# Fitting a minibinder to a fungal rhodanese domain

A tryptophan near the target's C-terminus marks this binding site, which mixes aliphatic side chains with polar and charged ones. The target is a rhodanese domain-containing protein from Pezizomycotina, and the binder is a helical miniprotein of 89 residues.

Target sequence: MSTYTIPNLPRISREELATLLKSKTPNLTIVDVRDNDYIGGHILGCKHVPVNEHDYRMPELIRTLKDEETVVFHCTLSQQRGPSSALRYLRERDAVLGDLKKQDGKQKVYVLEGGFQKWQEKYGEDKELTEGYEKDLWE

Starting binder: NHLSKKKQVQKLVREINMLYDRNFLEFLQKYEIPKSLNRLINDFFVEQLAIIKRLVEEYADASVEELKKQLDIALEKLFQEFKEKVRSQ

Predicted starting complex, target first:
Amino acid sequence: MSTYTIPNLPRISREELATLLKSKTPNLTIVDVRDNDYIGGHILGCKHVPVNEHDYRMPELIRTLKDEETVVFHCTLSQQRGPSSALRYLRERDAVLGDLKKQDGKQKVYVLEGGFQKWQEKYGEDKELTEGYEKDLWE
Amino acid sequence: NHLSKKKQVQKLVREINMLYDRNFLEFLQKYEIPKSLNRLINDFFVEQLAIIKRLVEEYADASVEELKKQLDIALEKLFQEFKEKVRSQ
């Protein structure tokens, strides 16, 4: 199995992700893992999979996303819940789908640097990028 | 400045989650995170969610300040228990 660690997880900047979203990049899914704090907006089109549901939803998530080229995980800060969710996804995906070295075009998995907190600072009011923004909750 | 009580509670809950995300990172910096710690970490977040939901409901008629006090008490206890479990690995 591949060795993944929190420090080794690839990260994507808010600017890079915004470019991918505005370009209508196909086969891209954003997984927002916020639980109690899933409030004040979210990235347009994200799939909400709170961390407390992962024990029973991770197999489904892996199957649903198996053909995505890019998967991006995040929470509010992307310091713990986002990275650990991405790590869990990678480890369990590899166990189900086998060695990634055998699959050309294998899925890229990123953590959104800065989480939703940094995202909303720049893109909260951009309706092409953010849904349900409540600016007063972030001020 | 003039948040409704509902929004004040929502903001409090977000701030608490952010606090414990930072506390988690600071505590775990010196540990490698093997698969065995993934279970402990998951258990912590599941229990944190349960405590927050219960206390928000239980203290719905109390002030936000009283709710915060109760959340601080319960979650600090949970976090100390988590730290002991990690240290005993």
């Amino acid at each position: 199995m591949s060795t993944y660690t929190i420090p080794n997880l690839p990260r994507i900047s808010r600017e890079e992700l915004a470019t991918l979203l505005k370009s209508k990049t196909p086969n891209l899914t954003i997984v927002d893992v916020r639980d109690n704090d899933y409030i004040g907006g979210h990235i347009l089109g994200c799939k909400h999979v709170p961390v407390n549901e992962h024990d029973y939803r991770m197999p489904e998530l892996i199957r649903t996303l198996k053909d995505e080229e890019t998967v991006v995980f995040h929470c509010t800060l992307s310091q713990q819940r986002g990275p650990s969710s991405a790590l869990r996804y990678l480890r369990e995906r590899d166990a189900v789908l086998g060695d990634l070295k055998k699959q050309d075009g294998k899925q890229k998995v990123y953590v959104l640097e800065g989480g939703f907190q940094k995202w909303q600072e720049k893109y909260g009011e951009d309706k092409e990028l953010t849904e349900g923004y409540e600016k007063d909750l972030w001020e | 400045n003039h948040l409704s009580k509902k929004k004040q509670v929502q903001k409090l809950v977000r701030e608490i989650n952010m606090l414990y995300d930072r506390n988690f990172l600071e505590f775990l910096q010196k540990y490698e995170i093997p698969k065995s710690l993934n279970r402990l970490i998951n258990d912590f977040f599941v229990e944190q969610l349960a405590i927050i939901k219960r206390l928000v409901e239980e203290y719905a008629d109390a002030s936000v300040e009283e709710l915060k006090k109760q959340l601080d008490i319960a979650l600090e206890k949970l976090f100390q228990e988590f730290k002991e479990k990690v240290r005993s690995q």

All structures and outcomes here are computed, and none has been confirmed by experiment. Each round mutates the template, meaning the best binder so far. Target residues are marked as such; all others belong to the binder.

## Helix 1 and the target's loops and tail

Q: Does the Leu25 to His variant outperform the starting template at binding?

A: Yes, it is predicted to, and His25 is kept. Both side chains rest against target Gln79, but histidine also hydrogen-bonds to its backbone. Elsewhere, Arg39 gains a salt bridge to target Asp55 while approaching the like charge of target Arg88, so the benefit need not be local.

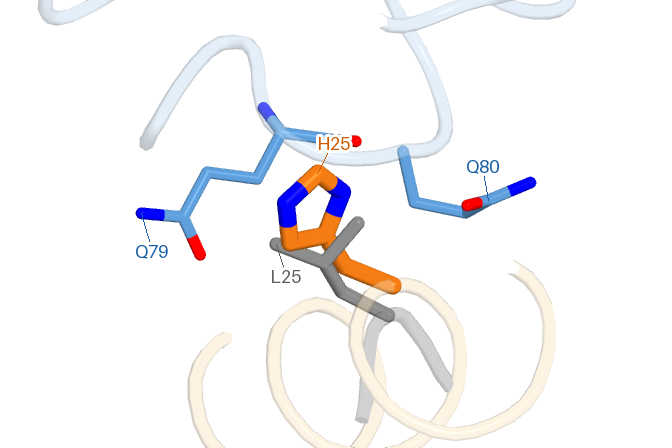
Leu25 to His, with the old side chain in gray, the new one in orange, and target Gln79 and Gln80 in blue. These views use one predicted model apiece and draw its polar contacts as dashes; some don't hold up in repeat predictions, and the text doesn't count them.

Q: Would Arg14 to Ile be a gain or a loss for binding?

A: A predicted gain, and Ile14 joins the template. Arginine lies against target Asp37 and Trp138 and hydrogen-bonds to the backbone of target Leu137. Isoleucine gives up that bond and settles against target Ile39 and Trp138. This hydrophobic patch probably suits a compact, nonpolar partner.

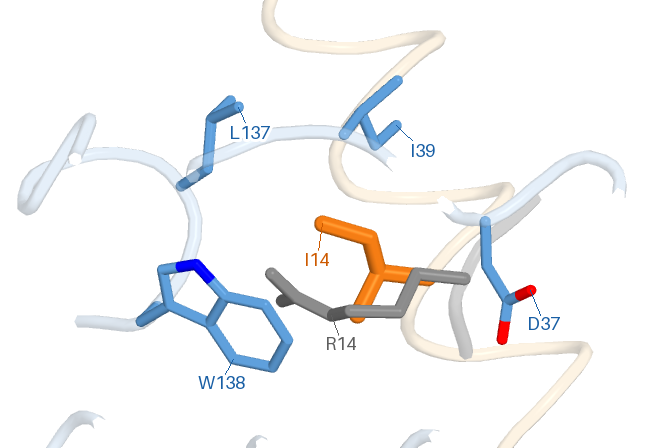
Arg14 to Ile, with target Asp37, Ile39, Leu137 and Trp138.

## Helix 2 and its surroundings

Q: Before Asn38 to Leu goes on the order sheet, does it hurt binding?

A: No, it is predicted to help, and Leu38 is carried forward. Asparagine only grazes target Arg91, whereas leucine nestles against target Ser84, Leu87 and Arg88. The likely benefit is covering the nonpolar parts of that helix.

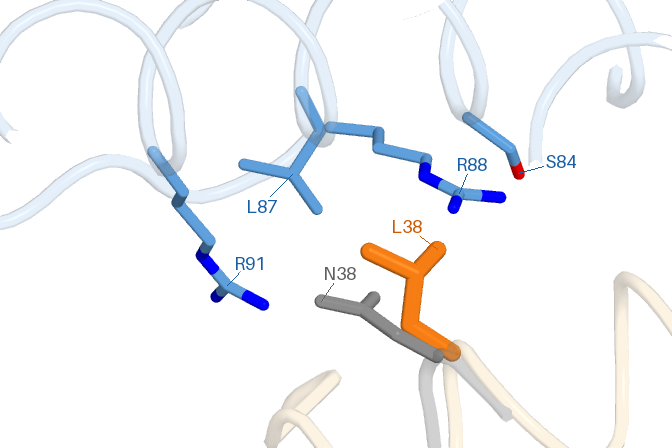
Asn38 to Leu, with target Ser84, Leu87, Arg88 and Arg91.

Q: Is Lys53 to Asp neutral as far as binding goes?

A: Yes, neutral in the model, so the template stands. Lysine has no lasting target contact and aspartate just brushes target Asn36. The position seems too peripheral for a charge reversal to matter.

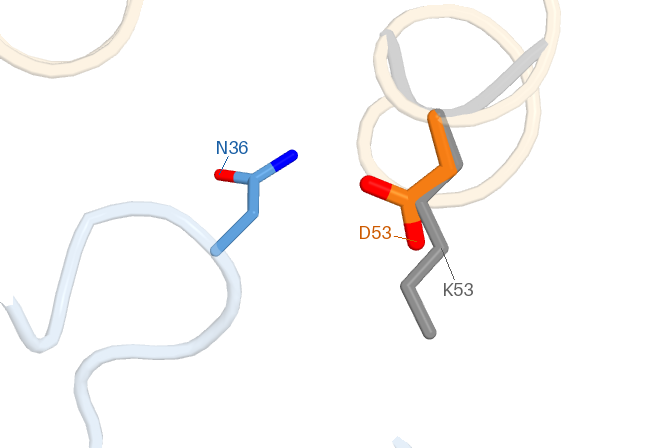
Lys53 to Asp, with target Asn36.

Q: Do Met18 to Lys, Ile33 to Tyr, Glu57 to Lys and Ala62 to Ser together strengthen, weaken or preserve binding?

A: They preserve it, by this prediction, and none is kept. Lys18 retains methionine's contacts with target Thr76 and Leu77 and adds a hydrogen bond to target Gln117. In the loop before helix 2, Tyr33 retains contacts with target Ile6, Leu87 and Arg91 and bonds to target Gln80. Positions 57 and 62 stay clear of the target. His25 loses its bond to target Gln79, so gains and losses may cancel.

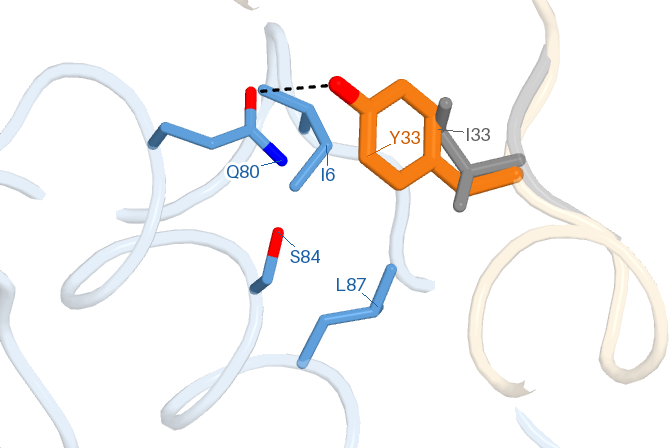
Ile33 to Tyr, with target Ile6, Gln80, Ser84 and Leu87.

Q: Does the Ile41 to Gln variant outperform the template?

A: No, they are predicted to perform alike, and Ile41 stays. Isoleucine skims target Gln80 and Ser84, while glutamine hydrogen-bonds to the former. His25 again loses its bond to target Gln79, perhaps offsetting the new one.

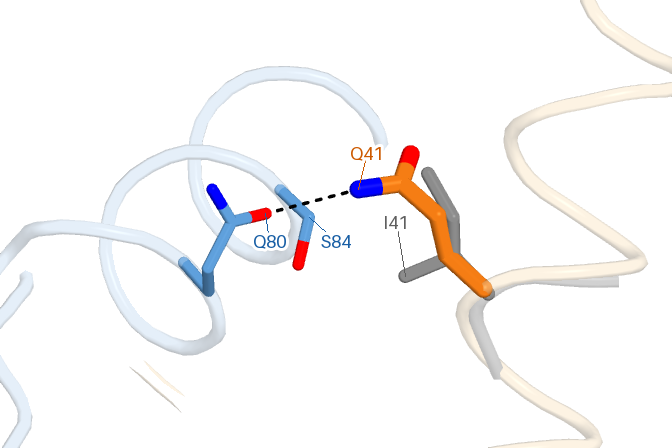
Ile41 to Gln, with target Gln80 and Ser84.

Q: Would combining Arg22 to Glu, Pro34 to Ser, Leu49 to Ala and Ile73 to Glu be a gain or a loss?

A: Neither, as modelled, and the template is unchanged. Position 22 meets target Leu77 with either charge, position 34 still grazes target Arg91, and position 73 on helix 3 remains outside the interface. Ala49 keeps leucine's contact with target Asp35 but loses target Asn36 and Asn52, while Asn42 gains a hydrogen bond to target Arg88. Leucine's bulk at position 49 appears dispensable in this combination.

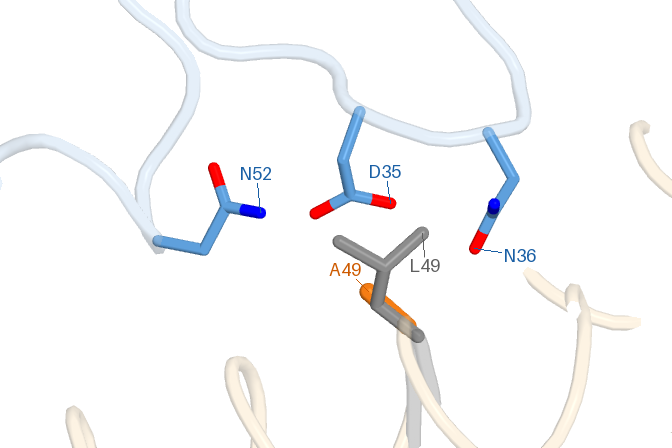
Leu49 to Ala, with target Asp35, Asn36 and Asn52.

Q: Before Ile41 to Glu is ordered, does it hurt binding?

A: No, it is computed to be essentially neutral, and it is not adopted. Glutamate turns isoleucine's glancing contacts with target Gln80 and Ser84 into hydrogen bonds. These may only repay the cost of stripping water from a polar group, which would fit the glutamine result too.

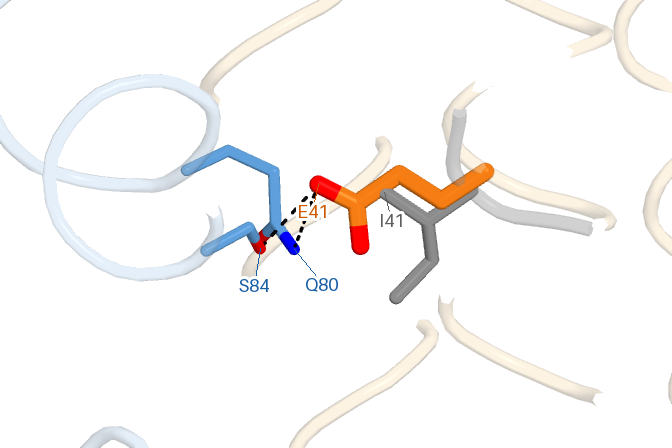
Ile41 to Glu, with target Gln80 and Ser84.

## The target's acidic edge

Q: Is the set Lys7 to Ile, Gln10 to Glu, Phe24 to Val and Leu49 to Pro neutral for binding?

A: No, it is predicted to be beneficial, and all four enter the template. Ile7 gives up lysine's salt bridges to target Glu134 and Asp136 but still touches target Leu137. Glu10 stays against target Ile39 and Leu137, with its charge near target Glu134. Val24, like phenylalanine, meets target Gln80. Pro49 keeps target Asp35, loses target Asn52, and hydrogen-bonds through its backbone to target Asn36.

Meanwhile, Asp21 gains hydrogen bonds to the backbone of target Gln79, Gln80 and Arg81. Backbone amides are good partners for a carboxylate, so better seating here may outweigh the lost salt bridges. No single mutation can take the credit.

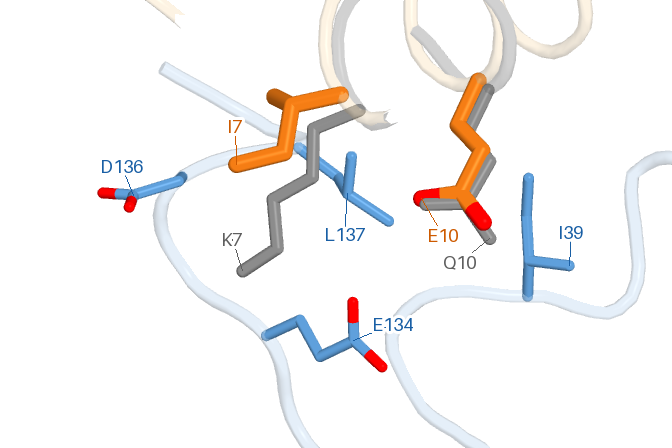
Gln10 to Glu and Lys7 to Ile, with target Ile39, Glu134, Asp136 and Leu137.

Q: On this template, does Lys53 to Asp strengthen, weaken or preserve binding?

A: It preserves predicted binding, and Lys53 stays. A faint contact with target Asn36 becomes a hydrogen bond, but the new charge sits near target Asp35. Ile52 also loses target Asn36, and Arg22 loses target Leu77. These effects plausibly balance.

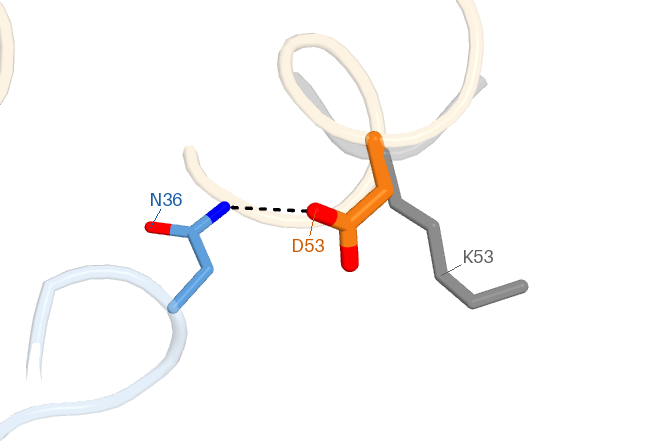
Lys53 to Asp, beside target Asn36.

## The target's central loop and adjoining helix

Q: Does the Leu38 to Tyr variant outperform the template?

A: No, it is predicted to underperform and is dropped. Tyrosine keeps target Leu87 and hydrogen-bonds to target Arg91, but loses target Ser84 and Arg88. Ile7, Arg22 and Val46 lose contacts too, suggesting that the larger ring shifts the whole binder.

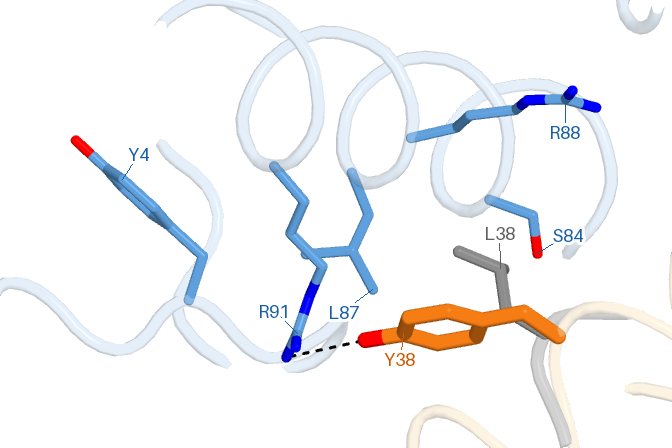
Leu38 to Tyr, with target Ser84, Leu87, Arg88 and Arg91.

Q: Would His25 to Phe be a gain or a loss?

A: Neither one, in the prediction, so His25 remains. Phenylalanine still lies against target Gln79 and keeps the main-chain bond to target Gln80, but lacks histidine's bond to the target backbone. That bond therefore seems dispensable. Histidine's earlier advantage over leucine may owe more to its flat ring.

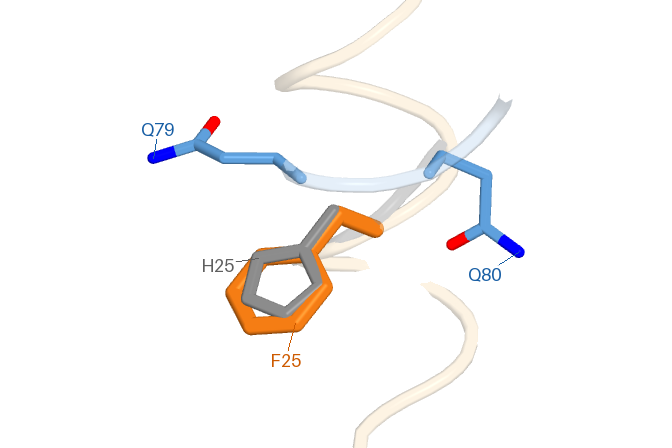
His25 to Phe, with target Gln79 and Gln80.

Q: Before Lys35 to Gln goes on the order sheet, does it hurt binding?

A: No, it is expected to be essentially neutral, and the template stands. Lysine, early in helix 2, hardly reaches target Arg91, while glutamine hydrogen-bonds to it. Water may serve that arginine about as well.

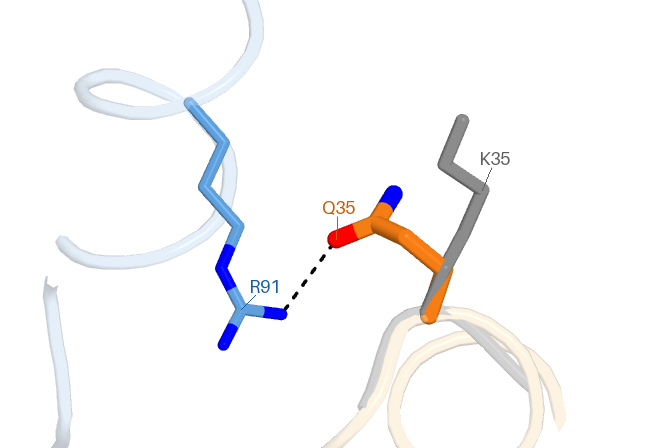
Lys35 to Gln, with target Arg91.

Q: Is Leu38 to Trp a neutral change?

A: No, it is predicted to be strongly detrimental, and Leu38 stays. Tryptophan holds on to target Arg88 but loses target Ser84 and Leu87. On helix 1, Asp21 and His25 lose bonds to target Gln79 and Gln80, respectively, and Ile7 leaves target Leu137. As with tyrosine, excess bulk probably keeps the binder from seating.

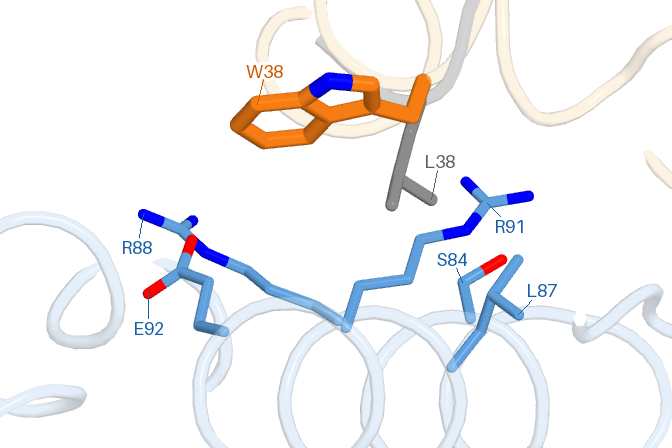
Leu38 to Trp, with target Ser84, Leu87, Arg88, Arg91 and Glu92.

## Along the face of helix 1

Q: Do Glu10 to Leu, Ile14 to Tyr, Val24 to Phe and Pro49 to Thr together strengthen, weaken or preserve binding?

A: They greatly weaken it, by this prediction, and none is kept. Leu10 still meets target Ile39 and Leu137, and Phe24 still meets target Gln80. Tyr14 keeps target Trp138 but exchanges target Ile39 and Leu137 for the more polar target Asp37 and Thr76. Thr49 hydrogen-bonds to target Asp35 in place of proline's backbone bond to target Asn36.

Asn17 also loses its bond to target Asn36, and Asp21 its bonds to target Gln79 and Gln80. A bulky Tyr14 could be displacing helix 1, but this round cannot separate the mutations.

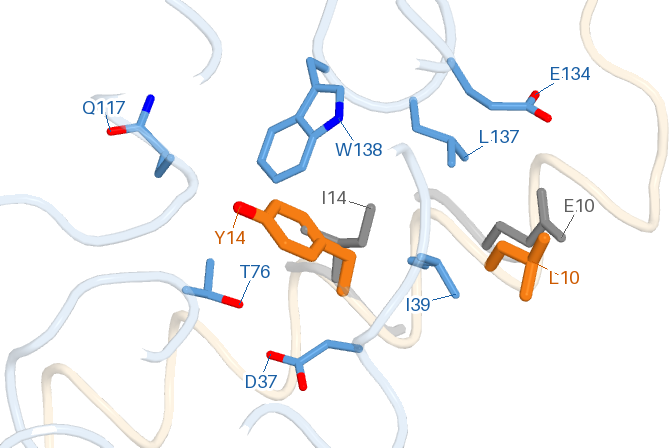
Ile14 to Tyr and Glu10 to Leu, with target Asp37, Ile39, Thr76, Leu137 and Trp138.

Q: Does the Arg22 to Tyr variant outperform the template?

A: No, their predicted binding is alike, and Arg22 is retained. Arginine leans on target Leu77, which tyrosine only brushes. Close contact here seems to contribute little.

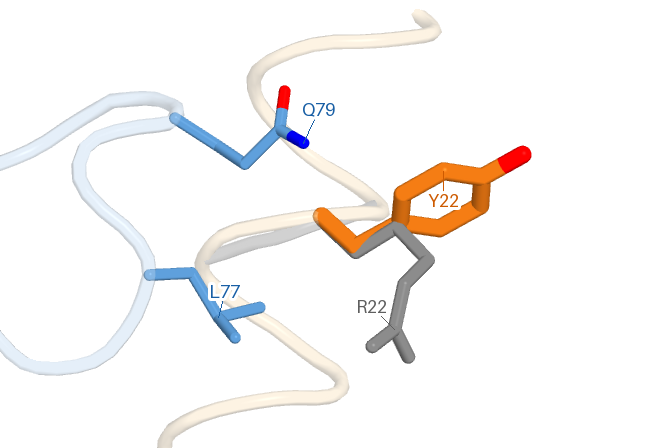
Arg22 to Tyr, with target Leu77 and Gln79.

## The whole interface

Best design: NHLSKKIQVEKLVIEINMLYDRNVHEFLQKYEIPKSLLRLINDFFVEQPAIIKRLVEEYADASVEELKKQLDIALEKLFQEFKEKVRSQ

It differs from the start by Ile7, Glu10, Ile14, Val24, His25, Leu38 and Pro49. It is predicted to bind far better, with a confidently modelled interface.

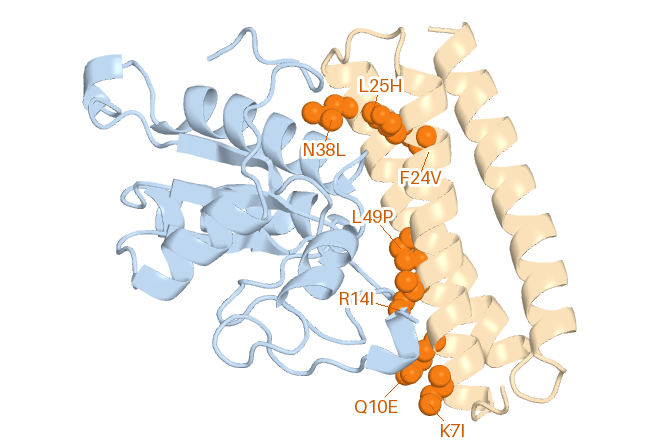
The final complex, with the target in pale blue, the binder in pale orange, and side chains that differ from the start as orange spheres.

The predictions favor medium-sized aliphatic side chains on two patches: isoleucine at position 14 against target Ile39, Leu137 and Trp138, and leucine at position 38 against target Ser84, Leu87 and Arg88. At position 25, histidine or phenylalanine suits target Gln79.

The best model also has Asp21 bonded to the target backbone from Gln79 to Arg81 and salt-bridged to target Arg81, with Asn17 bonded to target Asn36 and Phe45 against target Val51, Gln80 and Arg81. No round tests these binder residues directly. Ile7, Glu10, Val24 and Pro49 are favored only as a group.

Positions 22, 35, 41 and 53 tolerate the substitutions tried, and added hydrogen bonds at the last three bring no predicted gain. The predictions argue against large aromatics at position 38, possibly also at 14, and against changes that loosen Asp21 from the target backbone, a feature of both large losses.